# Side-chain substitutions in a minibinder against a fasciclin domain

An aspartate in a short, acid-rich helix stood out on the target, a fasciclin domain-containing protein from Gammaproteobacteria. The starting design was a 70-residue helical minibinder. All structures, and all effects on binding, came from computation rather than experiment.

Target sequence: MKVRALFPATALCTIFALAGAPAAQAGGEKVSLVQKAIELNTEGPYVGAFDTLIAAVLAADPAVVSTLSDNSQETVFAPTDDAFAELDLTSDNIDDLDQATLTTVLLYHVAPGRRYAEDVVSGDRIRTLLKGKKGFFQVNGTVLTDNLGRTSNIIVTDQEADNGVIHAIDSVLLPVAP

Starting binder: SPAERERLLREVEREFRELERVFPASMLRMVERAIEKGRLEEVERLYEAMGGRFQREFRRFYEALMRYAQ

Co-folded model of the target and the binder:
């Protein structure tokens, strides 16, 4: 990689406002939902399955990372790269969406509370972190239905973090039409 | 100085190549795209979110990047 081509002079001027880097966290700390997603994507049977999701989380409002990293218990319904590809979205283009759109869609994939798959599939709807009446989606067994009537299947379950659980899904849930 | 800036840049490039031994190419492309777009705050968020072993492996690159970016 030729880093010189990646640092135009104007980009360097915009980063003077960054505070000093925090020290790396020592071992023995909590594994957050964001850390768990990165770990799932970096090694093990799901390597590379969540590149687009991680890129979306990083490009969204920083409150998304903060929420998924705090001590509150949440459940993440994590679309795979194949799920994003159905919308022609990849890790290479996901940051072309405006931050508000990314944030809205991501919050629609997060529910308050630690909800294992057994609890999810026994219910009939999920309230998400997206505020308002559009912040719900329907559940029938392992099938989730968004506000547009589009379906998504839970395909991987119960990936545990210290502050919640991740379930992989095979289509992106949309709270409103694009 | 120009000489010091060039030295720091070479250090960033060296440390990035070391990441290729740990992280899949897709993750490293995500980092490259963030840098290309001048979005170093995304690299910072990724570093802070990694935690554990992966954060330790990423640390040398991240510190070199921040020194160069100052």
């Amino acid at each position: 990689m030729k880093v010189r081509a990646l640092f135009p002079a104007t980009a360097l001027c915009t980063i003077f406002a960054l505070a000093g880097a925090p020290a790396a966290q020592a071992g023995g700390e909590k594994v957050s939902l964001v850390q768990k997603a990165i770990e799932l994507n970096t090694e093990g049977p799901y390597v590379g399955a969540f590149d687009t999701l991680i890129a979306a989380v990083l490009a969204a409002d920083p409150a998304v990372v903060s929420t998924l990293s705090d001590n509150s218990q949440e459940t993440v319904f994590a679309p795979t790269d194949d799920a994003f590809a159905e919308l022609d979205l990849t890790s290479d283009n996901i940051d072309d969406l405006d931050q508000a759109t990314l944030t809205t869609v991501l919050l629609y994939h997060v529910a308050p509370g630690r909800r294992y798959a057994e609890d999810v599939v026994s219910g009939d709807r999920i309230r998400t972190l997206l505020k308002g009446k559009k912040g719900f989606f329907q559940v029938n067994g392992t099938v989730l239905t968004d506000n547009l009537g589009r379906t998504s299947n839970i395909i991987v379950t119960d990936q545990e973090a210290d502050n919640g659980v991740i379930h992989a899904i095979d289509s992106v849930l949309l709270p409103v039409a694009p | 100085s120009p000489a010091e800036r060039e030295r720091l840049l070479r250090e960033v490039e060296r440390e990035f190549r070391e990441l290729e031994r740990v992280f899949p190419a897709s993750m490293l492309r995500m980092v490259e795209r963030a840098i290309e777009k001048g979005r170093l705050e995304e690299v910072e968020r990724l570093y802070e979110a990694m935690g554990g072993r992966f954060q330790r492996e990423f640390r040398r690159f991240y510190e070199a990047l921040m020194r160069y970016a100052q």

The aspartate, target D95, faced binder R33, K37 and R39. The binder also covered a hydrophobic patch around target L58, a surface around T42 and E43, and the N-terminal segment. Each design was compared with the baseline, the best design up to that point.

## The target's N-terminal segment and E43

E to R at position 32 was predicted to render the binder no more or less sticky toward the target. Glutamate had rested against target M1 and L6, and arginine kept only L6. The charge at this position appeared to matter little, and the baseline was retained.

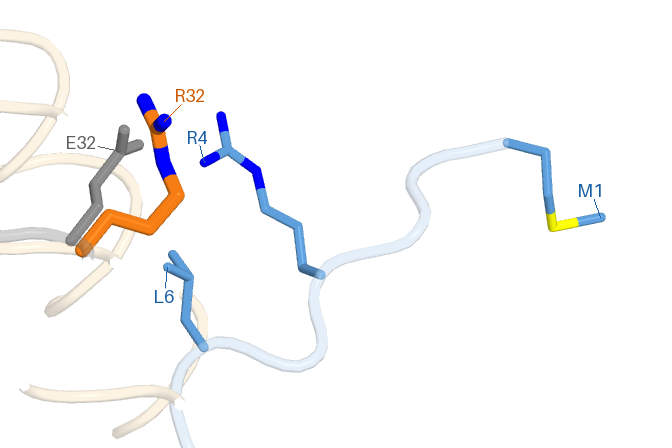
E to R at position 32 near target M1, R4 and L6, with the old side chain gray, the new one orange and target residues blue. Each close-up shows one of several predicted models, with close polar atoms joined by dashes; the discussion ignores those that don't recur across predictions.

L to Y at both positions 9 and 65 was predicted to leave a far poorer binder. L9 had packed against target V3 and R4, which Y9 only grazed, while Y65 kept the contact with target F7. Binder M50 also lost its backbone hydrogen bond to target Q35. The larger rings may have fitted poorly, but neither was tested alone.

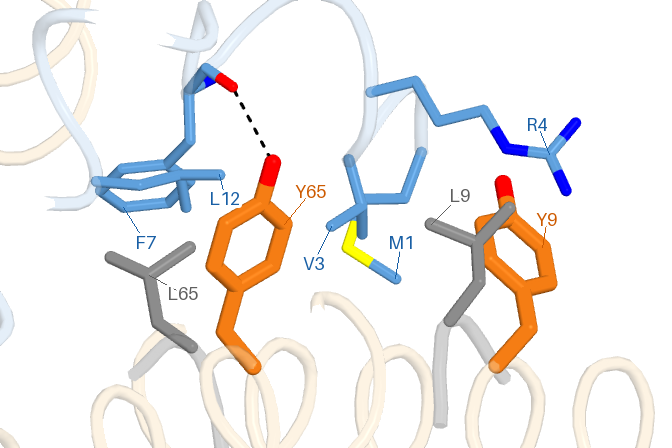
L to Y at positions 9 and 65 near target V3, R4 and F7, with the old binder laid onto the new pose.

The design combining R to Y at position 53 with Y to R at position 62 was a much weaker predicted binder. R53 had formed a salt bridge with target E43, and Y62 had rested on target A21. The variant could not be placed reliably on the target, so losing the charge pair was only one possible cause.

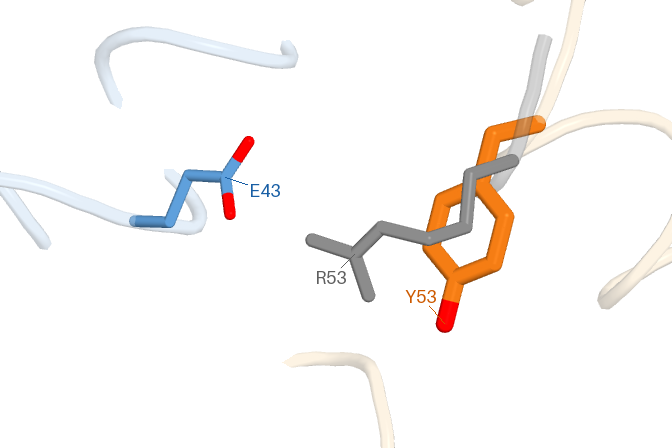
R to Y at position 53 beside target E43.

R to A at position 5 left the modelled stickiness about the same. Arginine had only brushed target L12, and alanine made no lasting contact, consistent with a peripheral position. Elsewhere, binder R33 switched its salt bridge from target D95 to D92, and binder E42 came close to the like-charged D95.

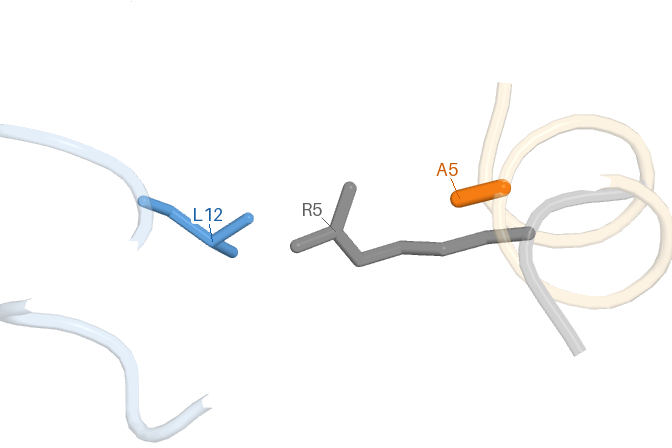
R to A at position 5 near target L12.

R to Y at position 5 with L to E at position 9 was expected to leave binding essentially unchanged. Y5 did not engage the target. E9 preserved the packing against target V3 and R4 and added a salt bridge and a hydrogen bond to R4. Binder E6 lost its own bridge to R4, so one charge pair may simply have replaced another.

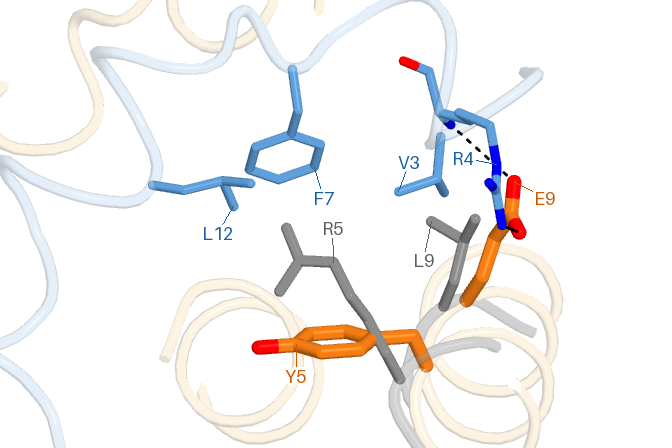
L to E at position 9 and R to Y at position 5 near target V3, R4, F7 and L12.

## The central face and its margins

P to Y at position 24 gave a weaker predicted binder. The loop proline had lain against target T42 and V47. Tyrosine touched V47 and G48 instead, and binder M30 lost contact with target D51. A compact, rigid residue probably suited this loop better.

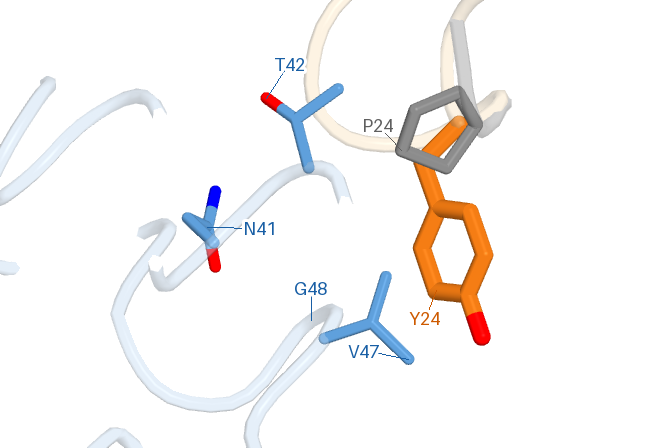
P to Y at position 24 among target N41, T42, V47 and G48.

E to D at position 13 with A to S at position 49 was predicted to make the binder stickier. Like glutamate, D13 packed on target V3 and hydrogen-bonded to its backbone, and S49 rested on target V34 as alanine had. Binder E44 gained contact with target P22, while a few other contacts lapsed. These changes did not explain the gain, which could not be assigned to either substitution. Both entered the baseline.

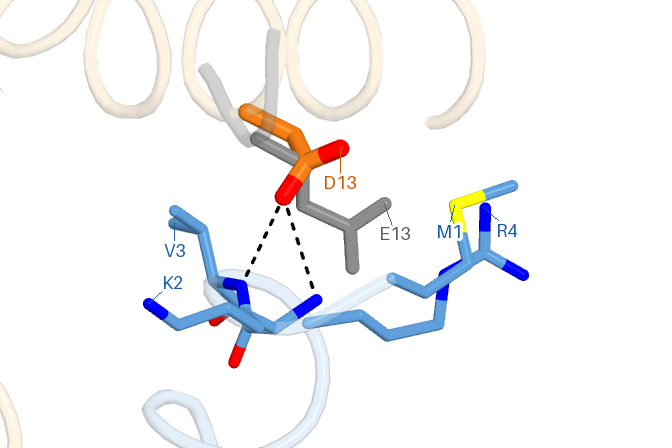
E to D at position 13 beside target M1, K2, V3 and R4.

Against the new baseline, M to Y at position 27 was predicted to leave a far poorer binder. Methionine had packed against target N41, whereas the tyrosine design had no dependable bound arrangement. A rigid ring may not have fitted where the flexible chain had lain.

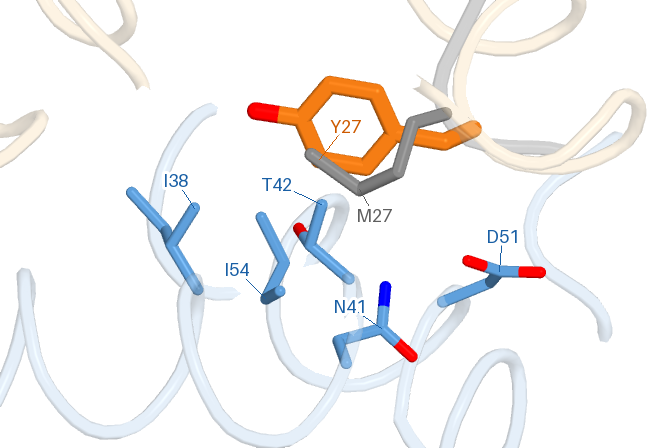
M to Y at position 27 near target I38, N41, T42, D51 and I54.

## The acidic patch

R to N at position 39 produced a much weaker binder in the computation. Arginine had both packed against target D95 and formed a salt bridge with it. The shorter, neutral asparagine made no stable contact, suggesting that this position needed reach and positive charge.

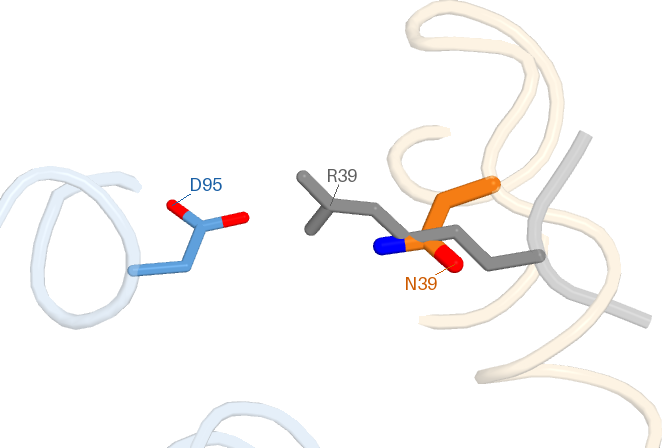
R to N at position 39 beside target D95.

K to M at position 37 with Q to I at position 70 rendered the modelled binder less sticky. K37 had paired with target D95, and Q70 had only skimmed target I15. Neither replacement held on to the target. The lost charge pair was the likelier cause, although it was not isolated and binder R33 gained a bridge to target D96.

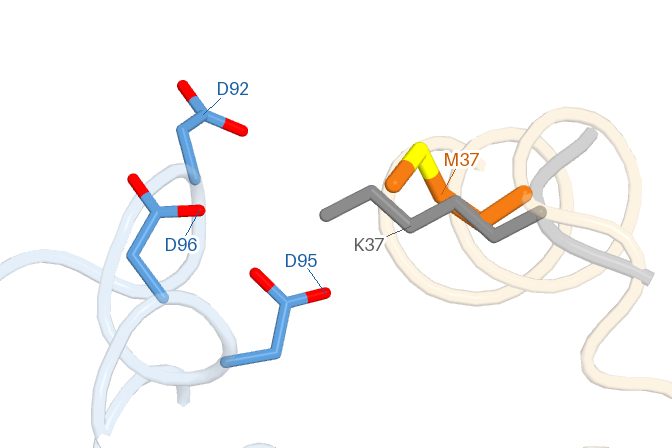
K to M at position 37 near target D92, D95 and D96.

## Helical surfaces and N-terminal contacts

D to Q at position 13 with F to Y at position 54 was predicted to leave a far poorer binder. Q13 lost both the packing and the hydrogen bond to target V3. Y54 kept phenylalanine's contacts with target E39, T42 and E43 and added a hydrogen bond to E43, but the binder shifted on the target. The extra bond did not rescue the pair, and their separate effects remained unknown.

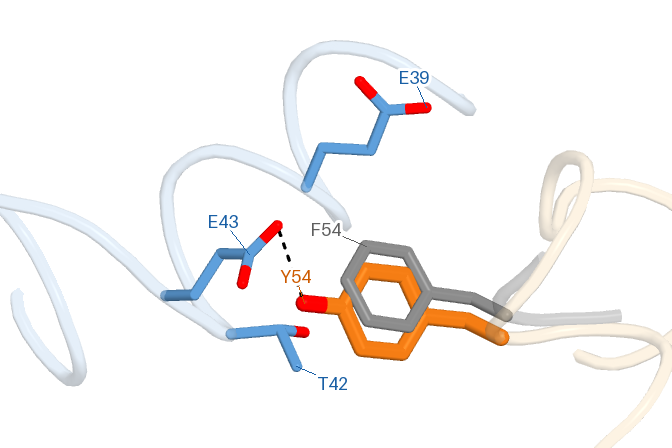
F to Y at position 54 against target E39, T42 and E43.

As a variant of the baseline, R to Y at position 45 was a much weaker predicted binder. Arginine had lain along target L58 and hydrogen-bonded to its backbone. Tyrosine made only glancing contact with target L58 and P62, and neighboring binder L46 also came away from L58. Arginine's long chain and polar tip apparently served together in a way the ring could not.

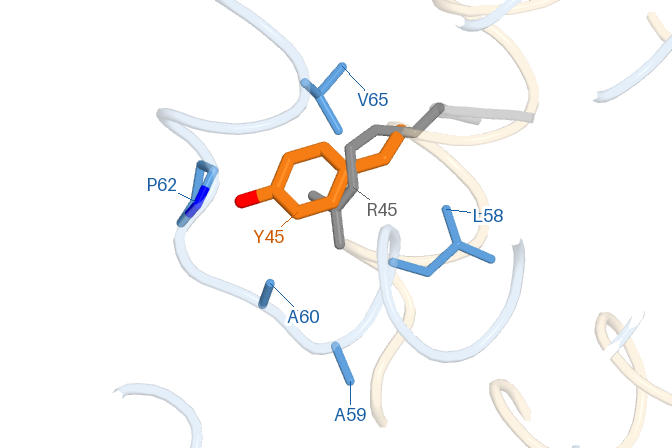
R to Y at position 45 near target L58, A59, A60, P62 and V65.

E to W at position 32 with G to P at position 38 was expected to make the binder less sticky. E32 had touched target L6, and G38 had grazed target F16. Neither new residue kept a contact, and the binder moved, loosening its packing on target V3 and R4. Proline may have strained a loop shaped by glycine, though tryptophan's bulk could also have been responsible.

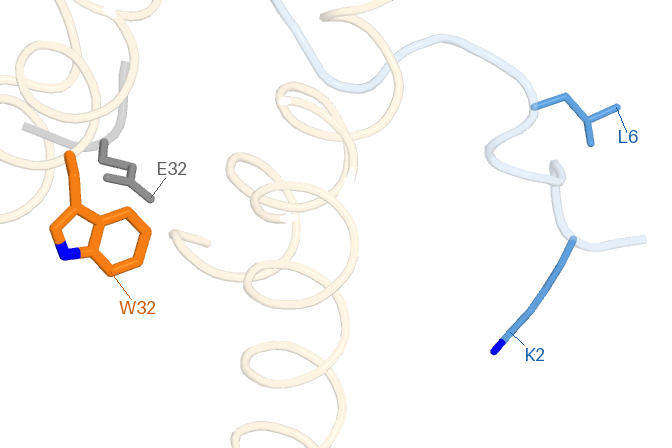
E to W at position 32 near target K2 and L6.

E to D at position 44 was predicted to leave binding about unchanged. The shorter side chain gave up the contact with target P22, while the backbone of binder G52 gained a hydrogen bond to target E29. The P22 contact seemed dispensable, and the substitution was not kept.

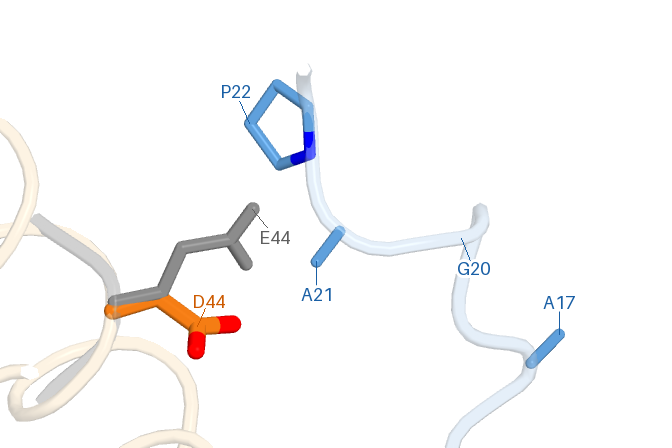
E to D at position 44 near target A17, G20, A21 and P22.

## The surface between L58 and D95

E to L at position 42 gave a stronger predicted binder. Both side chains packed on target L58. Leucine probably matched that hydrophobic surface better, and it removed a negative charge that had approached target D95 in an earlier design. It joined the baseline.

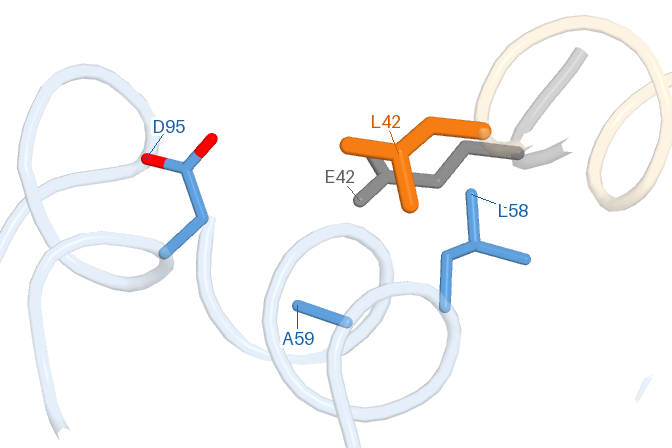
E to L at position 42 near target L58, A59 and D95.

A to R at position 34 was predicted to render the binder stickier. Alanine had made no sustained contact. Arginine packed against target D95, formed a salt bridge with it and hydrogen-bonded to the backbone of target S91. The binder shifted, bringing its M30 onto target S91, its L42 onto target A59 and its R56 into a salt bridge with target E29. Binder E6 and D13 lost their contacts with target R4 and V3, which the new interactions apparently outweighed. The substitution was kept.

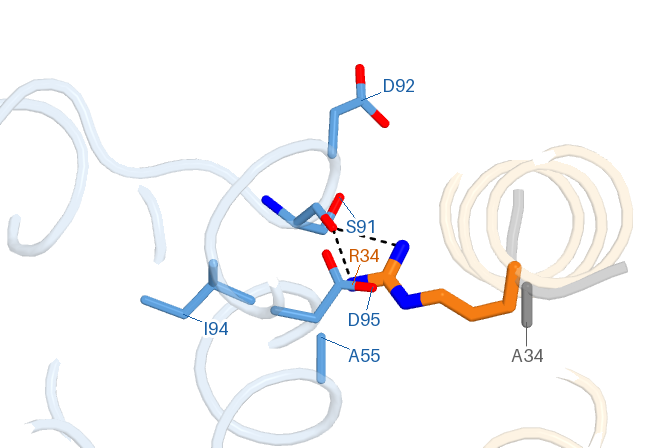
A to R at position 34 among target A55, S91, D92, I94 and D95.

## What the target favored

The best design overall carried D13, R34, L42 and S49. It was predicted to bind far better than the starting design, with a confidently modelled interface.

Final binder: SPAERERLLREVDREFRELERVFPASMLRMVERRIEKGRLELVERLYESMGGRFQREFRRFYEALMRYAQ

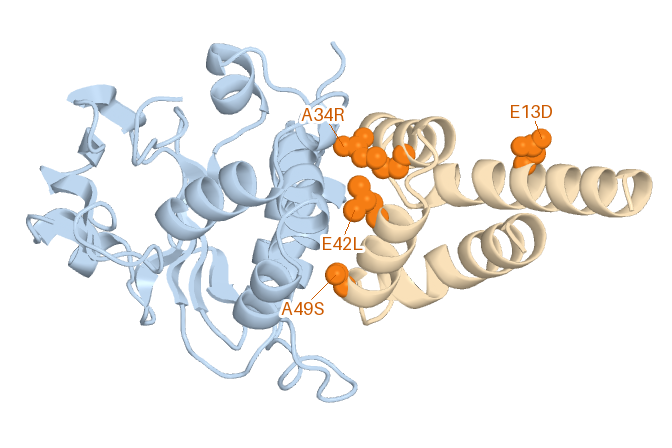
The final complex, with the target pale blue, the binder pale orange and side chains that differ from the start as orange spheres.

The predictions favored long, positively charged side chains at binder positions 34, 37 and 39, facing target D95 and its acidic neighbors. At target L58 and A59, they favored leucine over glutamate at position 42, alongside L46 and an arginine at 45 that reached the target backbone. Around target N41, T42 and V47, they favored keeping the flexible M27 and compact P24.

Binder F23 and F54 packed on target T42, S26 hydrogen-bonded to target D51, and R53 and R56 paired with target E43 and E29, though none was tested alone. The target's N-terminal segment dropped out of the final interface. The predictions argued against removing positive charge near D95 and against tyrosine at binder positions 24, 27 and 45.